Target: SET domain-containing protein, from Actinomycetes.

Target sequence: MSTSTFYEVADDRPAGAGLVAAAPIAAGTAVADFADRPVHTVPSVYTIQVGVAEHVDSPTVRYLNHSCAANVFVDTVARIVITMRAIGQGEELTFFYPSTEWAMVRPFACLCAAPDCIGMVQGAYFLPSDVLARYPLSPHIRKLDADRGGPSRDRPPVPGSGS

Starting binder, the first reference: GRIKESIKFAYDYFKDYPEALKEFEDFLEDFLKDAEDDDEDDLRRLYKFIRKLIRKHRKKFKNKPRR

Predicted structure:
């Protein structure tokens, strides 16, 4: 029995397992909830980052693959997966990994044909800020992106404290 | 910094694809003469090259690397 009326795990895909729509899904639909999952401080290839040092493994969310033209958003505050557009039956559910992942355990090349494909998927830390600004982002990614433009990166000429 | 770490991750990915690895190494010879770690313009140059390289060789990259 599938765990949801919205999707099924499909494991015969070229990239391995993925979630596919079991029936048409309207835009703005919460299709998964992972609020009941424990939070870990150490990431793995299966976790989704939900805060600066917070990572979650979920039996369903772990199957979400990356797309540079993603059709779901992982809301890390509400801990839900929500569709950003209508999704047809059989269409794979995908999210933009840098929207949650700062520095990934296992980076990879994205092979999608989208004209705006980012190529290497490594996490938000590795994307130029103007590229990252094109996408909806989790609050921890927005904070980390803003912080990397701060004084430590600018190397201010005024010496403050010791070294 | 992020440039050095991005290079490390790209090497780890391309190490199994000799043609792409050679092109990446050729790019790096000149890039590393001028690049400053954490410089935004240098990051953008690296990003654009890696993206271009992946798109050039996409048919050779068989495994979708989610995991």
């Amino acid at each position: 029995m599938s765990t949801s009326t919205f999707y099924e795990v499909a494991d015969d895909r070229p990239a391995g397992a993925g979630l596919v729509a079991a029936a048409p899904i309207a835009a703005g639909t919460a299709v998964a909830d992972f609020a009941d999952r424990p939070v870990h401080t150490v990431p793995s290839v299966y976790t989704i980052q939900v805060g600066v040092a917070e990572h979650v493994d979920s039996p369903t969310v772990r199957y979400l693959n990356h797309s540079c033209a993603a059709n779901v958003f992982v809301d890390t505050v509400a801990r839900i997966v929500i569709t950003m557009r209508a999704i047809g039956q059989g269409e794979e559910l995908t999210f933009f990994y840098p929207s949650t992942e700062w520095a990934m355990v296992r980076p990879f090349a994205c092979l999608c044909a989208a004209p705006d494909c980012i190529g290497m998927v490594q996490g938000a830390y590795f994307l130029p800020s103007d590229v990252l600004a094109r996408y909806p982002l989790s609050p921890h990614i927005r904070k980390l992106d803003a912080d990397r433009g701060g004084p430590s990166r600018d190397r201010p000429p005024v010496p403050g404290s010791g070294s | 910094g992020r440039i050095k770490e991005s290079i490390k991750f790209a090497y780890d990915y391309f190490k199994d694809y000799p043609e792409a690895l050679k092109e990446f190494e050729d790019f790096l010879e000149d890039f590393l003469k001028d690049a400053e770690d954490d410089d935004e313009d240098d990051l953008r140059r690296l990003y654009k090259f890696i993206r271009k390289l992946i798109r050039k060789h996409r048919k050779k990259f068989k495994n979708k690397p989610r995991r």

Everything said here about structure or binding comes from computed models; nobody has measured any of it.

## Step 1: p.Arg2Thr

Per the predictions, p.Arg2Thr appears to compromise binding, and by a wide margin. Arg2 sits at the start of the binder's helix 1. In the reference its backbone hydrogen-bonds to the target's Tyr125 and its side chain lies against the same residue, despite the like charge of the target's Arg148 nearby. With Thr2, the model finds no placement it can trust. A likely factor is size: threonine is much shorter than arginine and offers less to cover Tyr125. The reference stays as it was.

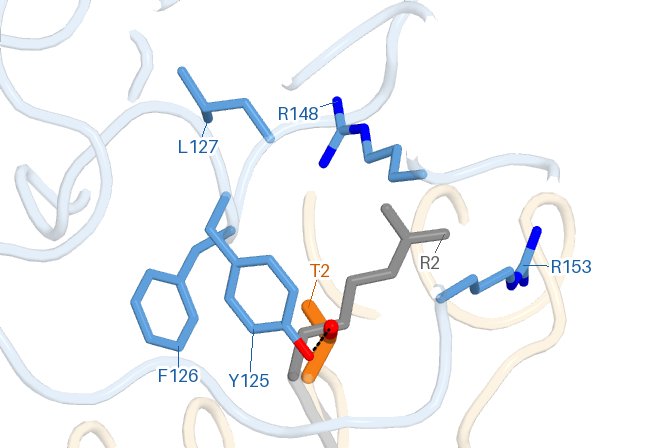
Close-up of p.Arg2Thr, with the old side chain in gray, the new one in orange, and target residues including Tyr125, Phe126 and Arg148 in blue. The close-ups each come from a single predicted structure, whose polar contacts are dashed; the text goes by what most predictions agree on, which may be fewer bonds.

## Step 2: p.Tyr47Ala

What p.Tyr47Ala is predicted to do to binding is weaken it severely. Tyr47 is on the binder's helix 3, where its ring touches four target residues: Ile118, Leu127, Pro128 and Val131. Alanine leaves the complex without a dependable predicted pose. The probable reason is lost bulk, since a single methyl group cannot fill the space of an aromatic ring among those nonpolar neighbors. Tyr47 is kept.

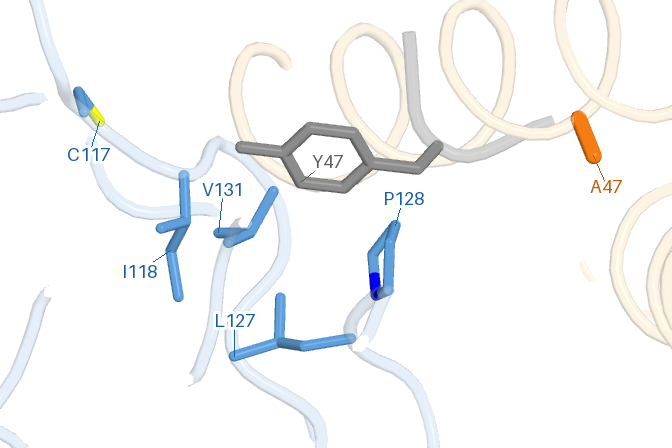
Close-up of p.Tyr47Ala, modeled in the reference's pose, with target residues Ile118, Leu127, Pro128 and Val131.

## Step 3: p.Gly1Ile

Next up is p.Gly1Ile. Predicted call: reduces binding, by a large amount. Gly1 lies in the loop ahead of helix 1 and only grazes the target's Tyr125. Ile1 finds a new neighbor in the target's Pro156, and binder Arg67 gains a hydrogen bond to the target's Tyr97. Against that, Arg2 gives up its backbone hydrogen bond to Tyr125, although it now touches Phe126, while Ser6 and Phe9 both move off Phe126. Binder Asp38 also ends up near the target's Asp154, a pairing of like charges. One new nonpolar contact probably doesn't repay those losses. The change is dropped.

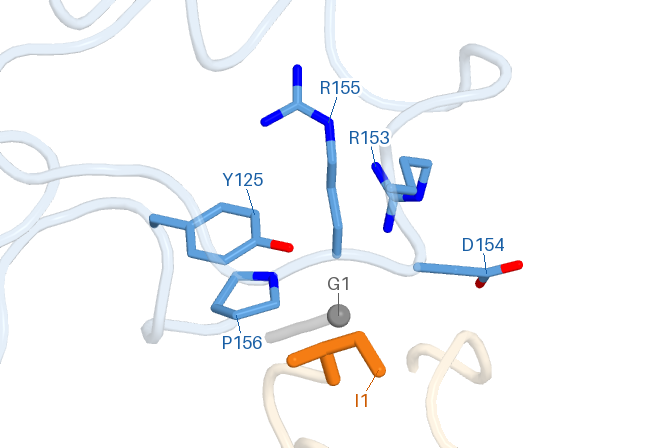
Close-up of p.Gly1Ile, with target residues Tyr125, Asp154 and Pro156.

## Step 4: p.Phe9Ala

Change: p.Phe9Ala. Computed binding call: about unchanged relative to the reference. Phe9, on helix 1, rests against the target's Pro107 and Phe126; Ala9 keeps only Pro107. Elsewhere, Tyr13 loses Phe108, Leu43 loses Pro128, and Arg55 loses a side-chain hydrogen bond to the backbone of Ala114. So much lost contact at so little predicted cost suggests that the phenyl ring isn't earning much here. The contacts alone don't explain why the cost is so low. Phe9 stays in the reference.

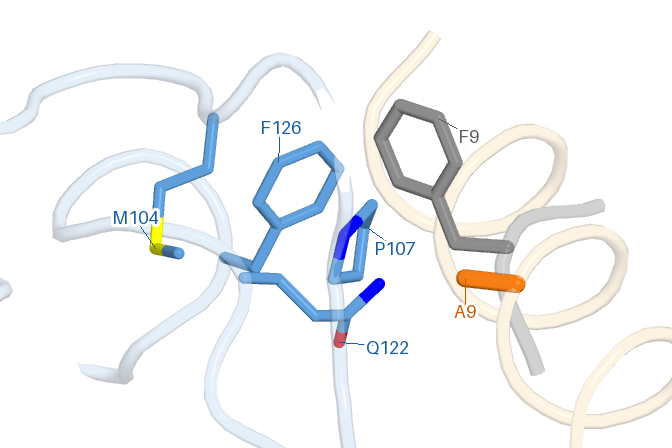
Close-up of p.Phe9Ala, with target residues Pro107, Gln122 and Phe126.

## Step 5: p.Glu40Tyr

After p.Glu40Tyr, the binder is expected to show a large loss in affinity relative to the reference. Glu40 is on helix 3. Its side chain hydrogen-bonds to the backbone of the target's Ser129, even with the acidic Asp130 close by. Tyr40 yields no reliable pose. Tyrosine is bulkier and lacks the carboxylate, so it may be a poor substitute in that hydrogen bond. The reference keeps Glu40.

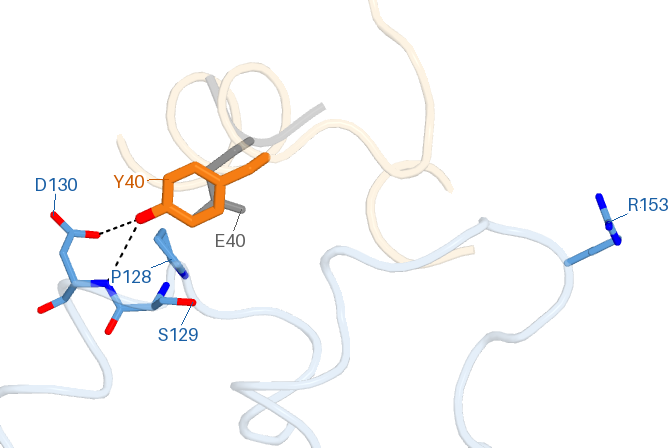
Close-up of p.Glu40Tyr, with target residues Pro128, Ser129 and Asp130.

## Step 6: p.Arg2Asp + p.Phe9Tyr

Variant p.Arg2Asp + p.Phe9Tyr: predicted affinity, heavy loss. Both positions are on helix 1. Arg2 contacts the target's Tyr125, and Phe9 contacts Pro107 and Phe126. With both changed, the predicted placement can't be relied on. Asp2 is short and reverses the charge at a position where threonine also fares badly, so it is a reasonable suspect. Still, the pair was tried together, and Tyr9 can't be cleared or blamed. Neither change is carried forward.

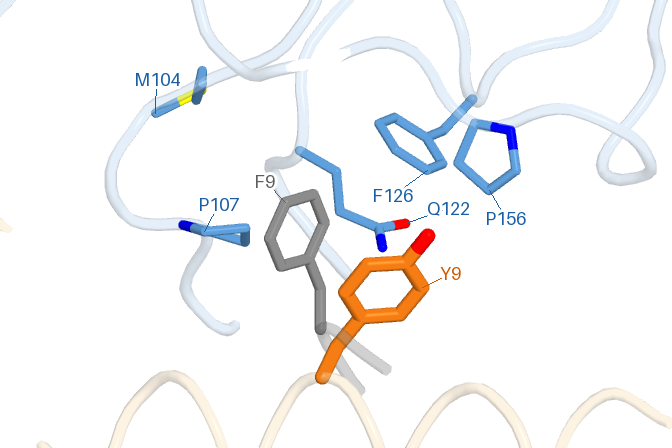
Close-up of p.Phe9Tyr from the paired variant, with target residues Pro107, Gln122 and Phe126.

## Step 7: p.Phe9His + p.Tyr13Gln

Per the predictions, p.Phe9His + p.Tyr13Gln appears to boost binding. His9 still touches the target's Pro107 and Phe126, and adds Met120 and a hydrogen bond to Gln122. Tyr13, one helical turn along, lies against Phe108, Ala109 and Met120. Gln13 keeps Phe108 and makes side-chain hydrogen bonds to the backbone of Pro107 and Ala109. Ser6 loses its contact with Phe126, and Arg67 its contact with Tyr46. The gain may come from polar side chains that hydrogen-bond while still covering the surface, though the two changes can't be credited separately. Both enter the reference.

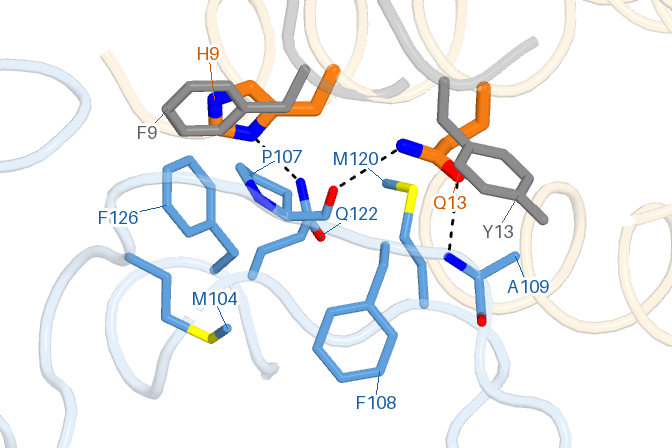
Close-up of p.Phe9His + p.Tyr13Gln, with target residues Pro107, Phe108, Ala109, Met120 and Gln122.

## Step 8: p.Glu40Asn

What p.Glu40Asn is predicted to do to binding is weaken it greatly. The starting point is the same side-chain hydrogen bond from Glu40 to the backbone of the target's Ser129. Asparagine can also hydrogen-bond, but it is shorter and uncharged, and the model no longer commits to a pose. The shorter reach may matter; losing the negative charge beside Asp130 certainly brings no predicted benefit. Glu40 remains.

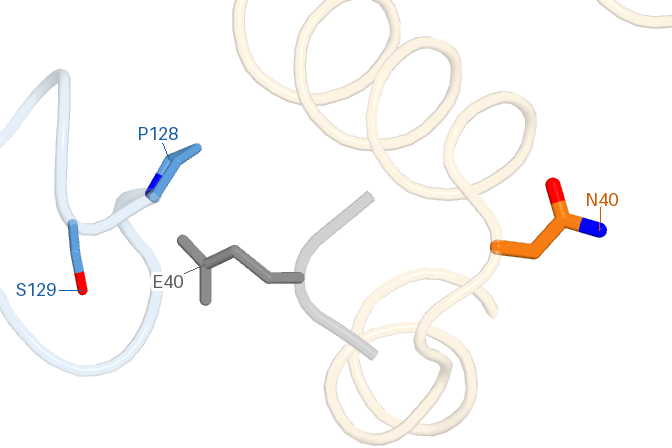
Close-up of p.Glu40Asn, modeled in the reference's pose, with target residues Pro128 and Ser129.

## Step 9: p.Arg66Thr

Next, p.Arg66Thr. Predicted call: does next to nothing to binding. Arg66 is in the loop near the binder's C-terminus. In the reference it hydrogen-bonds to the backbone of the target's Arg62 and Leu64 and to Tyr97, and it also lies against Leu64 and Tyr97. Thr66 swaps all of this for contact with Phe108, and Phe61 loses Ala109. On paper that is a poor trade, yet the prediction hardly moves, which hints that Arg66's contacts contribute little. The reference keeps arginine.

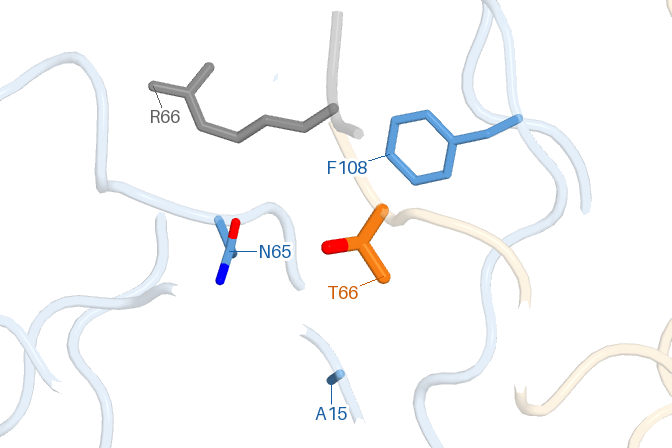
Close-up of p.Arg66Thr, with the old binder laid onto the new pose and target residues Ala15, Asn65 and Phe108.

## Step 10: p.Ile50Ser

Change: p.Ile50Ser. Computed binding call: improved relative to the reference. Ile50, on helix 3, sits against the target's Met120, while Ser50 scarcely reaches it. Other binder residues gain contacts: Arg2 with Phe126, His9 with Gln122, and Glu40 with Pro128. Serine is smaller and more polar, but giving up a nonpolar contact doesn't obviously explain a gain. The new contacts elsewhere are the only clue. Ser50 joins the reference.

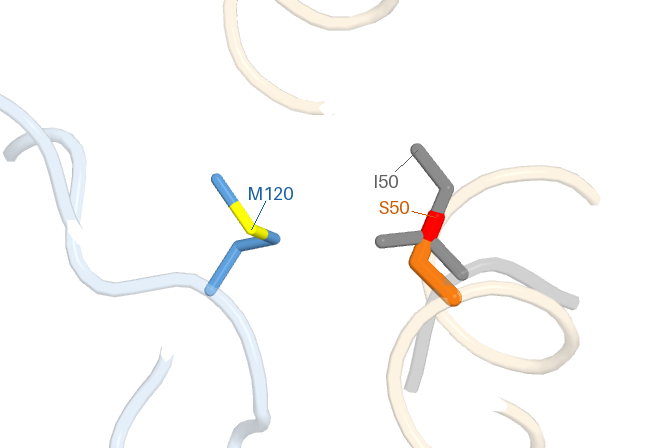
Close-up of p.Ile50Ser, with target residue Met120.

## Step 11: p.Tyr47Ile

After p.Tyr47Ile, the binder is expected to show a large loss in affinity relative to the reference. Tyr47 still covers the target's Ile118, Leu127, Pro128 and Val131. Isoleucine is nonpolar and much larger than alanine, yet again no pose can be trusted. Hydrophobic character alone therefore seems insufficient, and the aromatic ring looks important. Tyr47 stays.

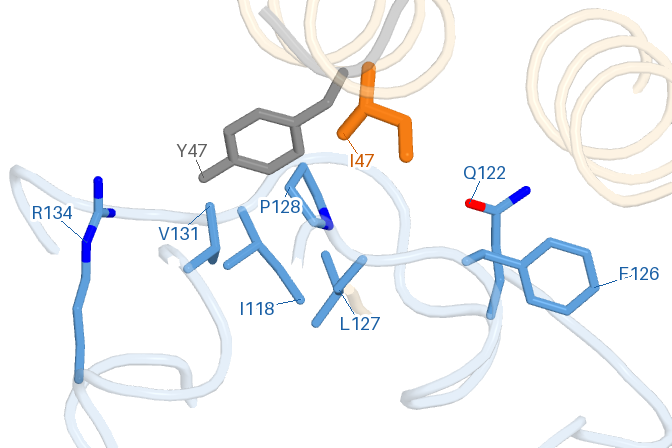
Close-up of p.Tyr47Ile, modeled in the reference's pose, with target residues Ile118, Leu127, Pro128 and Val131.

## Step 12: p.Tyr47Leu

Variant p.Tyr47Leu: predicted affinity, large loss. The four target contacts at stake are those of the previous step. Leucine, another branched nonpolar side chain, also leaves the binder without a convincing placement. This fits the same inference: an aliphatic group doesn't replace tyrosine's ring here. The reference is unchanged.

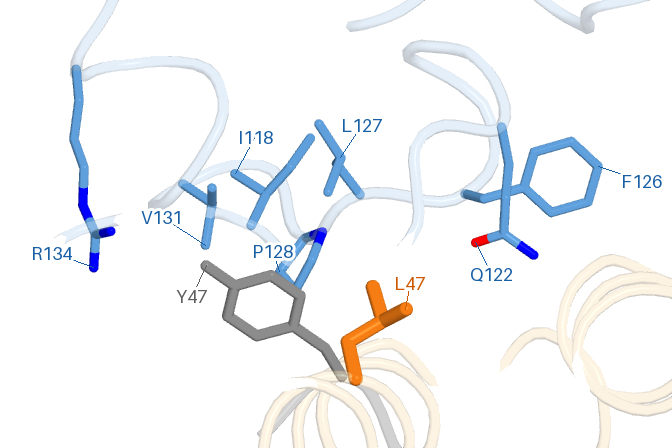
Close-up of p.Tyr47Leu, modeled in the reference's pose, with target residues Ile118, Leu127, Pro128 and Val131.

## Step 13: p.Arg66Lys

Per the predictions, p.Arg66Lys appears to be close to neutral. In the current reference, Arg66 only skims the target's Arg106. Lys66 keeps the positive charge and lies against Asn65 instead. With little contact to lose and the charge preserved, a small effect is unsurprising. Arginine is retained.

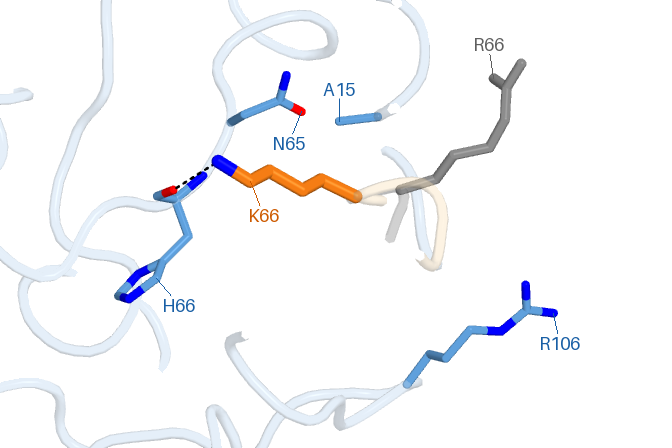
Close-up of p.Arg66Lys, with target residues Asn65, His66 and Arg106.

## Step 14: p.Arg2Tyr

What p.Arg2Tyr is predicted to do to binding is weaken it, plainly but less drastically than the earlier changes at this position. Arg2 now touches both Tyr125 and Phe126 of the target, and Tyr2 keeps both while removing the like charge near Arg148. Asn63 even gains a side-chain hydrogen bond to the backbone of Pro14 and contact with Ala15, though Glu40 loses Pro128. Tyrosine's size may soften the damage, but the contacts don't explain why it still loses. Arg2 is kept.

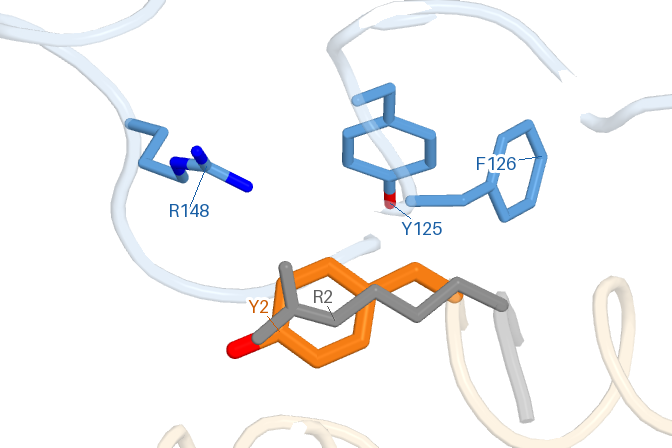
Close-up of p.Arg2Tyr, with target residues Tyr125, Phe126 and Arg148.

## Step 15: p.Arg2Met

Next, p.Arg2Met. Predicted call: reduces binding, by a large amount. Methionine is long and flexible but uncharged, and the contacts with the target's Tyr125 and Phe126 give way to a pose the model can't vouch for. Length without charge evidently isn't enough in these predictions. The reference holds.

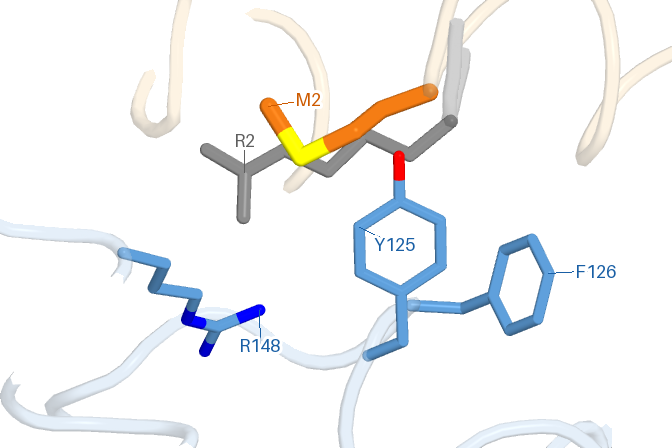
Close-up of p.Arg2Met, modeled in the reference's pose, with target residues Tyr125, Phe126 and Arg148.

## Step 16: p.Arg2Glu

Change: p.Arg2Glu. Computed binding call: far weaker than the reference. Glu2 keeps Tyr125 and Phe126, adds a backbone hydrogen bond to Tyr125, and forms a salt bridge with the target's Arg153. Elsewhere, His9 loses Gln122 and Arg58 loses Leu111. Local contacts look as good as before or better, so they don't account for the result. Arg2 survives again.

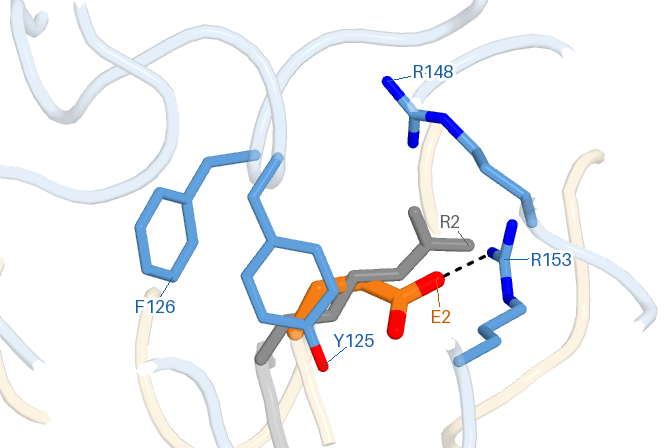
Close-up of p.Arg2Glu, with target residues Tyr125, Phe126, Arg148 and Arg153.

## Step 17: p.Glu5Ala + p.Gln13Arg

After p.Glu5Ala + p.Gln13Arg, the binder is expected to show a large loss in affinity relative to the reference. Ala5, on helix 1, still touches the target's Phe126, as Glu5 does. Arg13 keeps only Ala109, losing Phe108, Met120 and the side-chain hydrogen bonds to the backbone of Pro107 and Ala109. Those losses may weigh most, but the changes came together and the blame can't be assigned. Both are dropped.

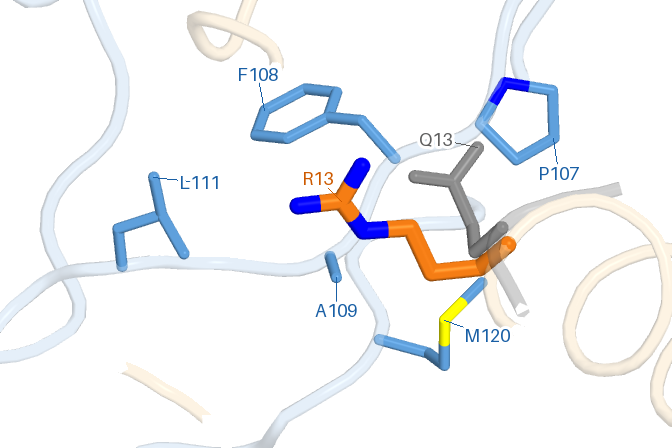
Close-up of p.Gln13Arg from the paired variant, with target residues Pro107, Phe108, Ala109 and Met120.

## Step 18: p.Glu5Gln

Variant p.Glu5Gln: predicted affinity, near parity. Gln5 touches the target's Phe126 just as Glu5 does. The two side chains are almost the same size, so the negative charge seems to matter little here. Glu5 stays in the reference.

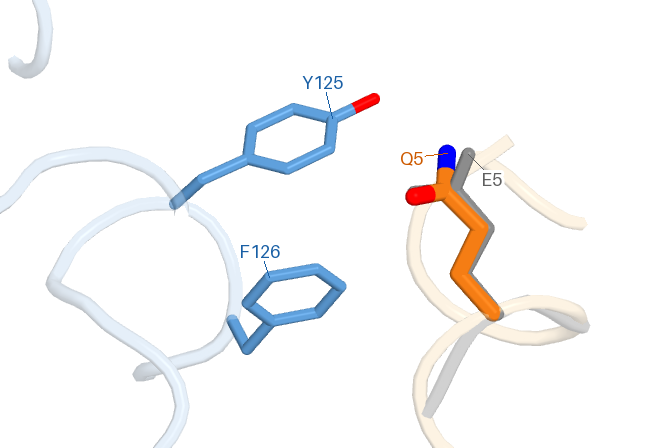
Close-up of p.Glu5Gln, with target residues Tyr125 and Phe126.

## Step 19: p.Ser6Tyr

Per the predictions, p.Ser6Tyr appears to boost binding. Ser6, on helix 1, hydrogen-bonds to the target's Gln122 through both backbone and side chain. Tyr6 gives up those bonds and lies against Met120, Gln122 and Phe126. Arg67 gains a backbone hydrogen bond to Arg106, while His9 loses its contact with Gln122. A large aromatic side chain probably suits this largely nonpolar patch better than a small polar one. Tyr6 is carried forward.

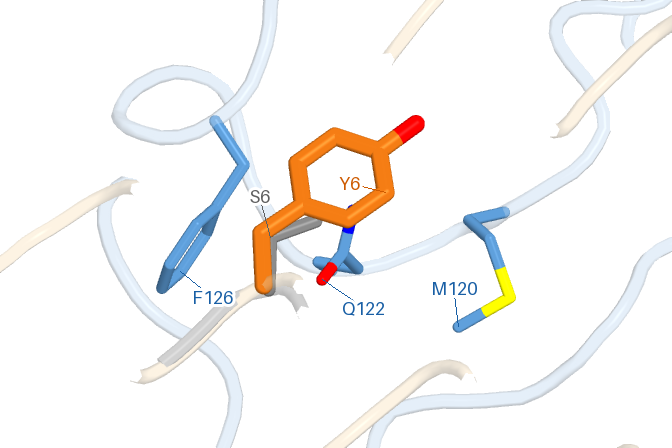
Close-up of p.Ser6Tyr, with target residues Met120, Gln122 and Phe126.

## The resulting design

The last reference is the best design overall, predicted to bind far better than the starting one. It carries p.Ser6Tyr, p.Phe9His, p.Tyr13Gln and p.Ile50Ser.

Final binder: GRIKEYIKHAYDQFKDYPEALKEFEDFLEDFLKDAEDDDEDDLRRLYKFSRKLIRKHRKKFKNKPRR

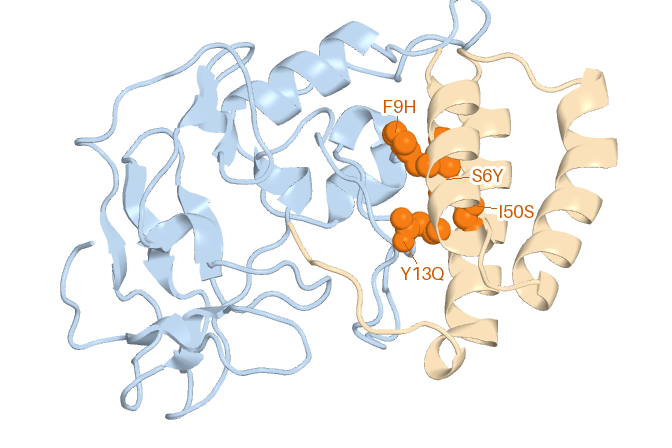
The whole final complex, with the target in pale blue, the binder in pale orange, and side chains that differ from the start as orange spheres.

## What this target wants from a binder

The predictions favor an aromatic residue at binder position 47, against the target's Ile118, Leu127, Pro128 and Val131. Alanine, isoleucine and leucine all fail there, so keep tyrosine. They also favor glutamate at 40, beside the backbone of Ser129; neither asparagine nor tyrosine replaces it.

Keep arginine at 2, near Tyr125 and Phe126. Threonine, methionine, glutamate and tyrosine all lose, tyrosine least, and aspartate loses in a paired change. The contacts don't fully say why, so a tidy local picture is no reason to replace it.

Along helix 1, the surface around Met120, Gln122 and Phe126 favors tyrosine at 6. Histidine at 9 and glutamine at 13 do well as a pair, combining contact with hydrogen bonds; their separate shares are unknown. Arginine at 13 is best avoided, with the caveat that it was tried only alongside alanine at 5. On helix 3, serine at 50 is favored over isoleucine, for reasons the contacts leave open.

Positions 5 and 66 look more forgiving: glutamine at 5, and threonine or lysine at 66, change little. Position 1 is less so, and isoleucine there is best avoided. Arg44, which forms a salt bridge with Asp130, and Arg51, which hydrogen-bonds to the backbone of Pro115 and Cys117, look useful in the final model, but no change has tested them.